Scientist: This site, on a bacteriophage protein from Enterobacteriaceae, is a set of helices with greasy side chains lying among charged ones. How does a minibinder cover the first kind while accommodating the second?

The target: MHSLDSYFQRTTAPKSAAQERREEFHEKVMRSADYIADKFVETVRPLVDEVADKLQSEMPEDMEGTAKRRLICELSRRFGVSISAFK

The starting binder: GKKSLRVAIVREEEEGDFKTVEAEVYKVENGKERKVYRFPVVTPKNVDPEEIAEFYGAFIFQLLSFLDGSVSSEDVDVDPKLLAPKVFKKLLQ

Backbone model:
Amino acid sequence: MHSLDSYFQRTTAPKSAAQERREEFHEKVMRSADYIADKFVETVRPLVDEVADKLQSEMPEDMEGTAKRRLICELSRRFGVSISAFK
Amino acid sequence: GKKSLRVAIVREEEEGDFKTVEAEVYKVENGKERKVYRFPVVTPKNVDPEEIAEFYGAFIFQLLSFLDGSVSSEDVDVDPKLLAPKVFKKLLQ
């Protein structure tokens, strides 16, 4: 069990080297986040479209044109991203 | 725990403030690896590309699982998820 002195040490201790590298990484990525995201989307959009086309061909006619949005929503759920943030 | 996929960086090239790395996704089953996709990753040149490449790889792996009908509903556990909202927004546009 930690003593009161150990508690004060935790609350005033400097960041670890690993924590500092993580924060630096985050800051550098966020400065260029739109550009990085654009390049990622450029890379994956053909695959997204291919998957969406396959899924669309398997859907009933009364669900016309919804496969791509459904695919992106399901991927968003698997990655833990709120769908409402896209509207 | 042991993931069902692995991402590896195979080469890097710098251009200006960014670098492009070539990465490969491997499916891991019963301790064996099979290459399933190769893709470029763009990062700031002073950033370790591994975490961004793992995010790309996980995204691609999920897409490929829809194609082969082995779709899993398991949650994806990768860093950095800080890019994911922007990616999904751009894909919907």

Colleague: It lays two helices along the target, with strands and loops adding contacts alongside. All structures and binding outcomes here are computational predictions, and none has been measured.

Scientist: Take F39I. The binder's F39, in its third strand, only grazes target T43.

Colleague: Predicted binding is essentially unchanged, so the starting design remains the current lead. Isoleucine finds no lasting contact with the target, and the ring probably contributed little.

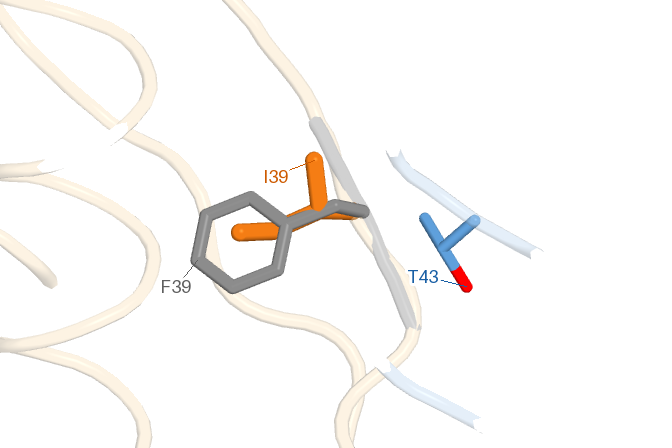
Binder substitution F39I near target T43, with the old side chain gray, the new one orange and target residues blue. In every panel, a dashed line is a polar contact in that particular model; a bond that most other predictions lack is treated as absent in the text.

Scientist: What about L91Y? That leucine, in the binder's second helix, nestles against target V41, V48 and I72.

Colleague: The mutant ranks worse. The binder shifts, tyrosine meets target V29 instead, and a backbone hydrogen bond from binder V76 to target R78 disappears. The leucine's aliphatic niche may not accommodate a larger ring with a polar tip.

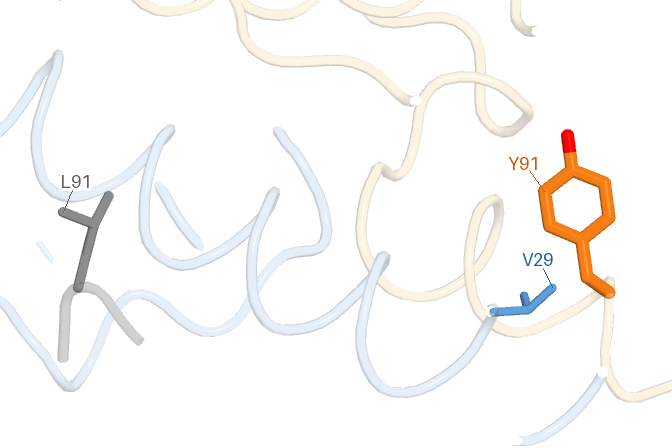
L91Y and target V29, with the old binder laid onto the new pose.

Scientist: F66I and L67K come together in the binder's first helix. F66 touches target V51, L71 and R78, while L67 touches target E50 and V51.

Colleague: That is a predicted gain, and the mutant becomes the current lead. Isoleucine lies against target L71, L75 and R78. Lysine forms a salt bridge with target E50 and touches V51 and K54. It plausibly suits this boundary by offering a hydrocarbon stem to the valine and a charge to the glutamate, but neither substitution can be credited alone.

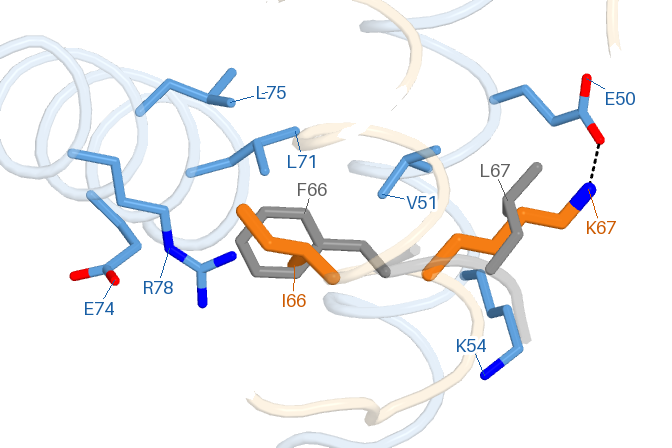
F66I and L67K with target E50, V51, K54, L71, L75 and R78.

Scientist: And L63R, in the same helix? The leucine sits among target L47, V48, V51 and L71.

Colleague: Predicted binding is far weaker than for the current lead. No reliable binding pose emerges, so its contacts are unknown. Burying a charged group among these hydrocarbon side chains would probably be costly.

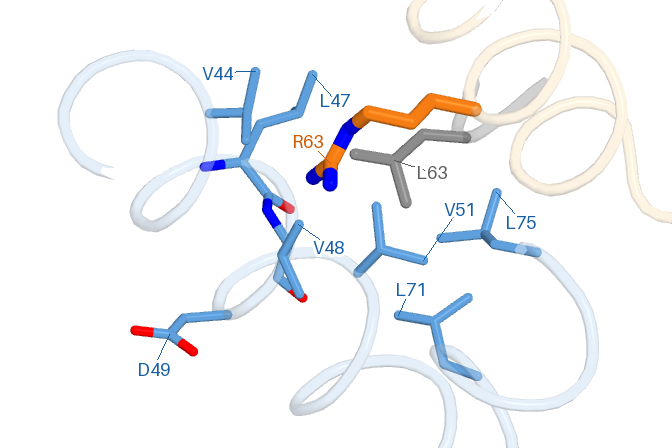
L63R laid onto the earlier design's pose, near target L47, V48, V51 and L71.

Scientist: Y56W also falls in the binder's first helix, where the tyrosine rests against target F40 and T43.

Colleague: It brings a large predicted loss. Tryptophan keeps target F40 and touches K39 instead of T43. Its bulk may fit poorly between the helices, though the contacts alone don't explain so large a drop.

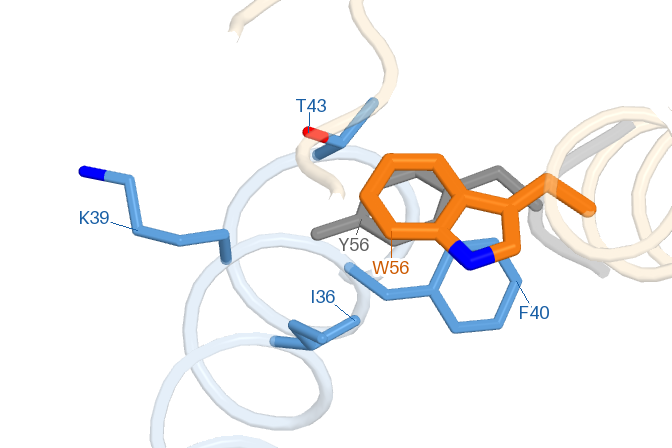
Y56W with target I36, K39, F40 and T43.

Scientist: How does Y56I fare, replacing that same tyrosine beside target F40 and T43?

Colleague: It is predicted to be harmless, with no clear gain, so the current lead stands. Isoleucine touches only target F40, which suggests that neither the ring nor the T43 contact is essential.

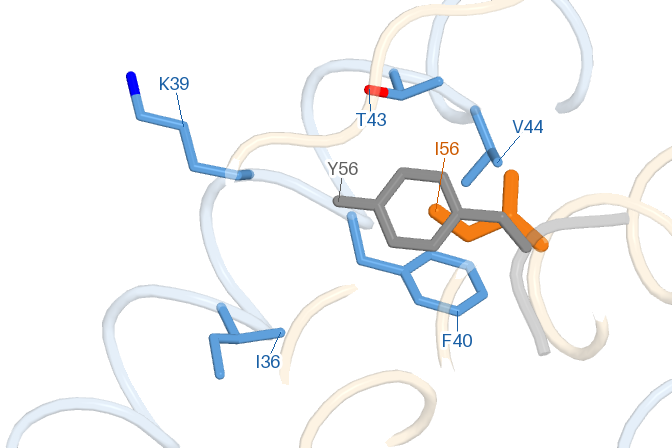
Y56I with target I36, K39, F40, T43 and V44.

Scientist: Consider F39E with I66T. Binder F39 skims target T43, and binder I66 contacts target L71, L75 and R78.

Colleague: The pair ranks far worse. Glutamate settles against target T43, while threonine trades the isoleucine's partners for target V51 and L55. Binder Y37 also loses target L47. A small polar residue may cover the leucines poorly, but the new negative charge could contribute too.

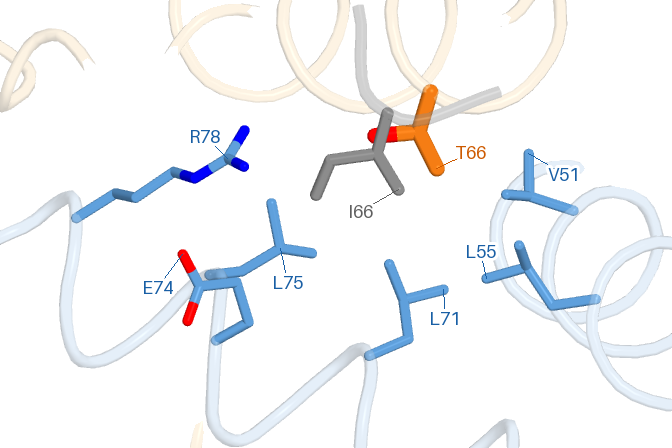
I66T with target V51, L55, L71, L75 and R78.

Scientist: What of F18L with I60A? F18, in the binder's second strand, meets target S32 and Y35. I60, in its first helix, only brushes target V44 and L47.

Colleague: Together they are predicted to weaken binding. Leucine keeps target Y35 but loses S32, alanine hardly reaches L47, and binder L64 loses its hold on target L47. Both side chains shrink, so thinner packing is a likely cause, though either could be responsible.

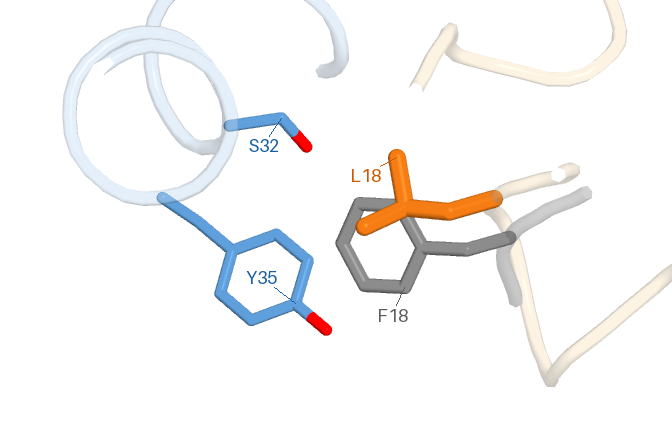
F18L with target S32 and Y35.

Scientist: P44E changes the binder's third strand, where proline leans on target I36.

Colleague: It ranks about level and isn't kept. Glutamate makes a hydrogen bond to target S32, but the I36 contact goes, and binder V47 loses target F25 and K28. The gains and losses may simply cancel.

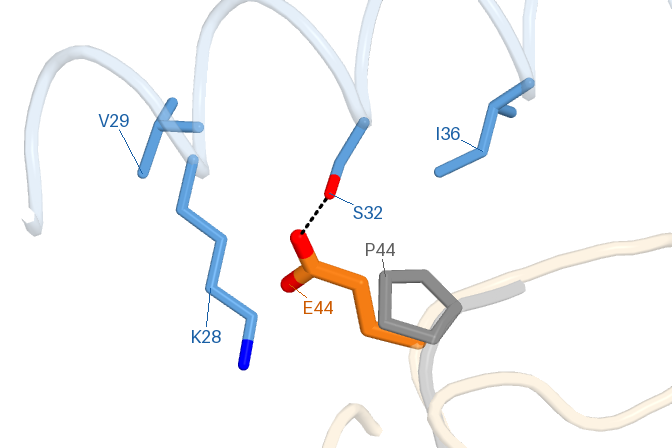
P44E with target K28, V29, S32 and I36.

Scientist: And L92F, in the binder's second helix? The leucine touches target I72 and I83.

Colleague: Predicted binding stays about the same, and leucine is retained. Phenylalanine keeps both partners and also reaches target R69, C73 and F86. There seems to be room for a ring, but touching more of the target need not improve the fit.

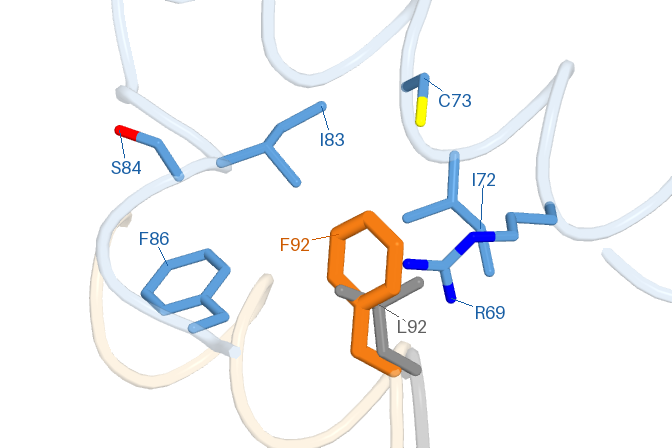
L92F with target R69, I72, C73, I83 and F86.

Scientist: Y56Q returns to the binder tyrosine that lies against target F40 and T43.

Colleague: This is predicted to strengthen binding, and it joins I66 and K67 in the current lead. Glutamine touches target F40. Binder I60 now reaches that ring too and binder V42 gains target Y35, although other contacts drop away. With tryptophan predicted to be harmful and isoleucine neutral, a slender, flexible side chain may let its neighbors settle better. No new hydrogen bond accounts for it.

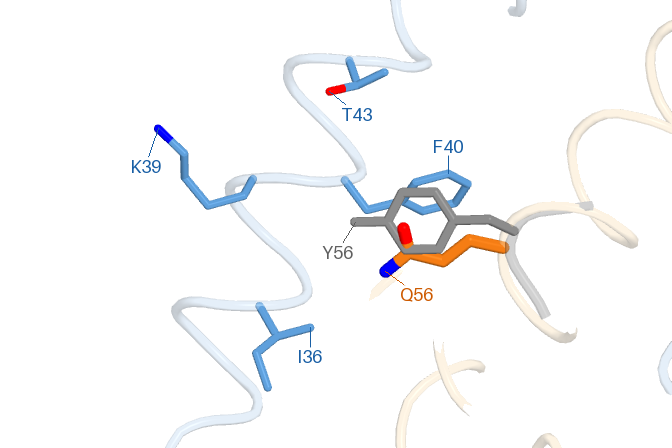
Y56Q with target I36, K39, F40 and T43.

Scientist: What does K89R do? This lysine in the binder's second helix lies along target F86.

Colleague: There is no appreciable predicted change, so lysine stays. Arginine touches the same ring, and either long, positive side chain probably serves.

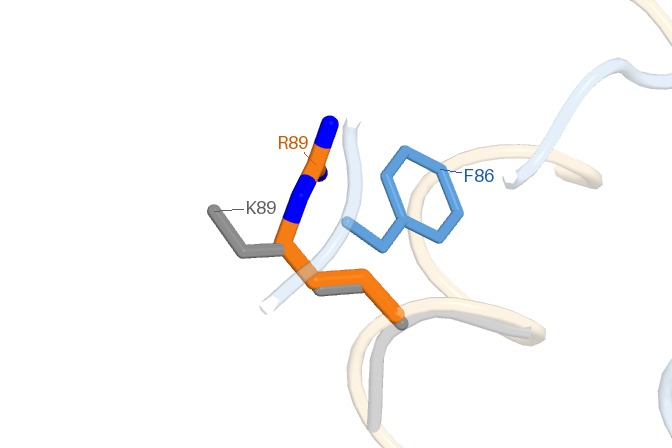
K89R beside target F86.

Scientist: D79E sits in a binder loop, where the aspartate has no persistent contact with the target.

Colleague: The mutant ranks alongside the current lead without replacing it. The longer glutamate just grazes target R22 and F25, apparently too lightly to matter.

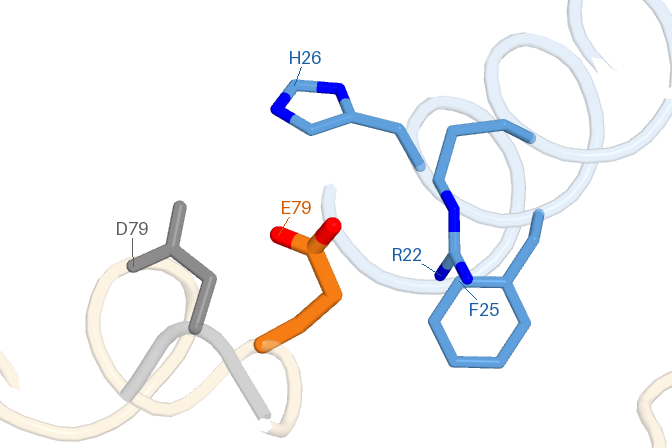
D79E near target R22, F25 and H26.

Scientist: Take F55Y with F88G. F55, in the binder's first helix, touches target F79. F88, in its second, is surrounded by target I72, L75, S76, F79, V81 and F86.

Colleague: The predicted loss is large. Tyrosine still meets target F79, but glycine scarcely contacts I72 and S76. Removing the ring probably leaves a hydrophobic hollow, and glycine can destabilize a helix. Still, the tyrosine's share can't be separated out.

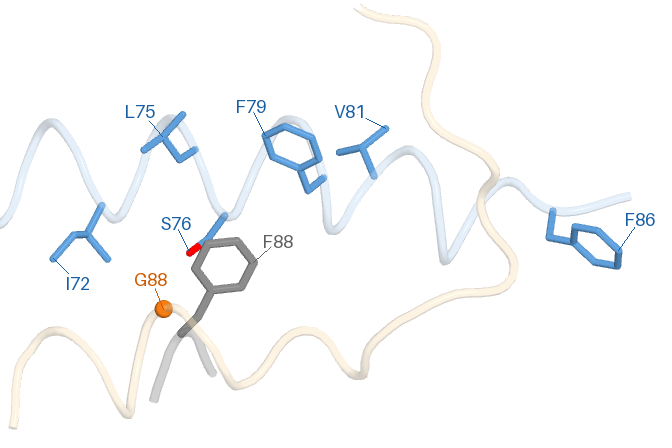
F88G with target I72, L75, S76, F79, V81 and F86.

Scientist: How about F59Y with K86R? F59, in the binder's first helix, contacts target F40, V44, L75 and F79. K86, in its second, touches target A33 and forms a salt bridge with D34.

Colleague: Predicted binding is much weaker. Tyrosine keeps the same neighbors, while arginine holds no stable contact with the target. A hydroxyl in greasy surroundings, the lost salt bridge or both could be the cause.

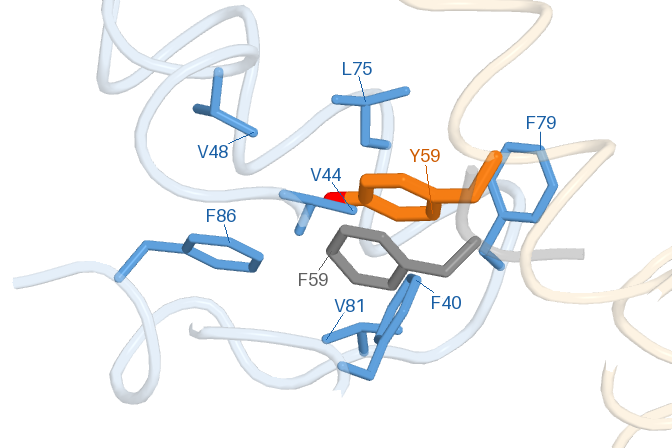
F59Y with target F40, V44, L75 and F79.

Scientist: And P85A? That proline, in the binder's second helix, only lightly touches target V81 and F86.

Colleague: It is predicted to be harmful. Alanine makes the same faint contacts, so these don't explain the result. Nearby, binder L82 loses target H26, and binder L83 moves from target A33 to A37. Proline's rigidity may help position this stretch.

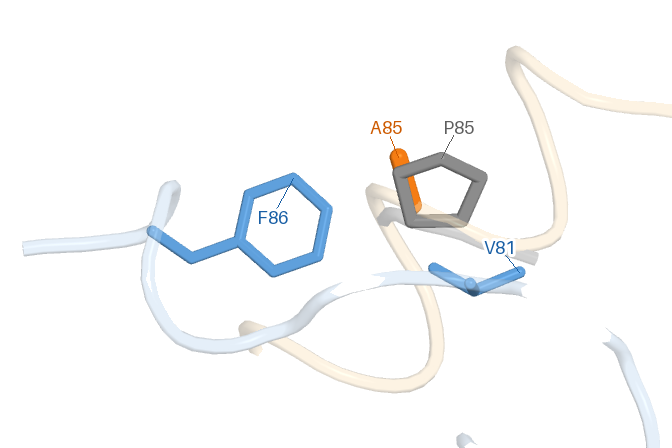
P85A near target V81 and F86.

Scientist: Which design comes out best overall?

Colleague: The one carrying F66I, L67K and Y56Q. It ranks better than the start, and its interface is predicted with confidence.

Its sequence: GKKSLRVAIVREEEEGDFKTVEAEVYKVENGKERKVYRFPVVTPKNVDPEEIAEFQGAFIFQLLSIKDGSVSSEDVDVDPKLLAPKVFKKLLQ

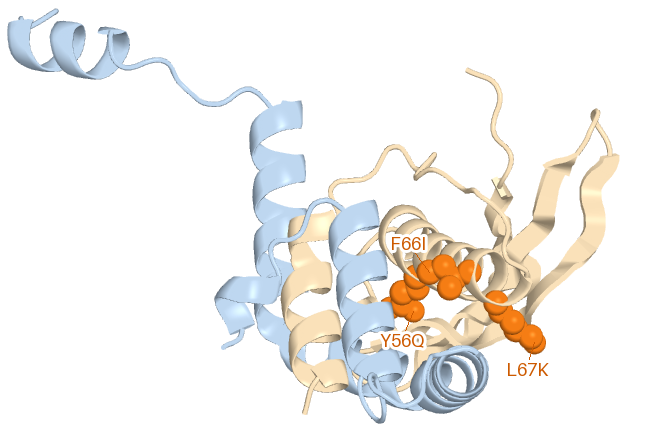
The whole final complex, with the target pale blue, the binder pale orange and the side chains that differ from the start as orange spheres.

Scientist: So what does this target want from a binder?

Colleague: The predictions favor a hydrophobic core supplied by both binder helices. Leucines at binder positions 63 and 91 fit the aliphatic surface around target V48. Phenylalanines at binder positions 59 and 88 cover target L75 and F79, and I66 covers target L71, though the evidence for those comes from paired substitutions.

Around that core, the favored design sets binder lysines against target acids: K67 with E50, K86 with D34, and K90 with D34 and D38. Glutamine ranks best of the residues tried at binder position 56, and proline is preferred to alanine at 85. Binder positions 44, 79, 89 and 92 tolerate the substitutions tried, as 39 tolerates isoleucine, without predicted benefit.

The predictions argue against arginine at binder position 63, tryptophan at 56 and tyrosine at 91, and more tentatively against shrinking the core side chains or adding polar groups to them.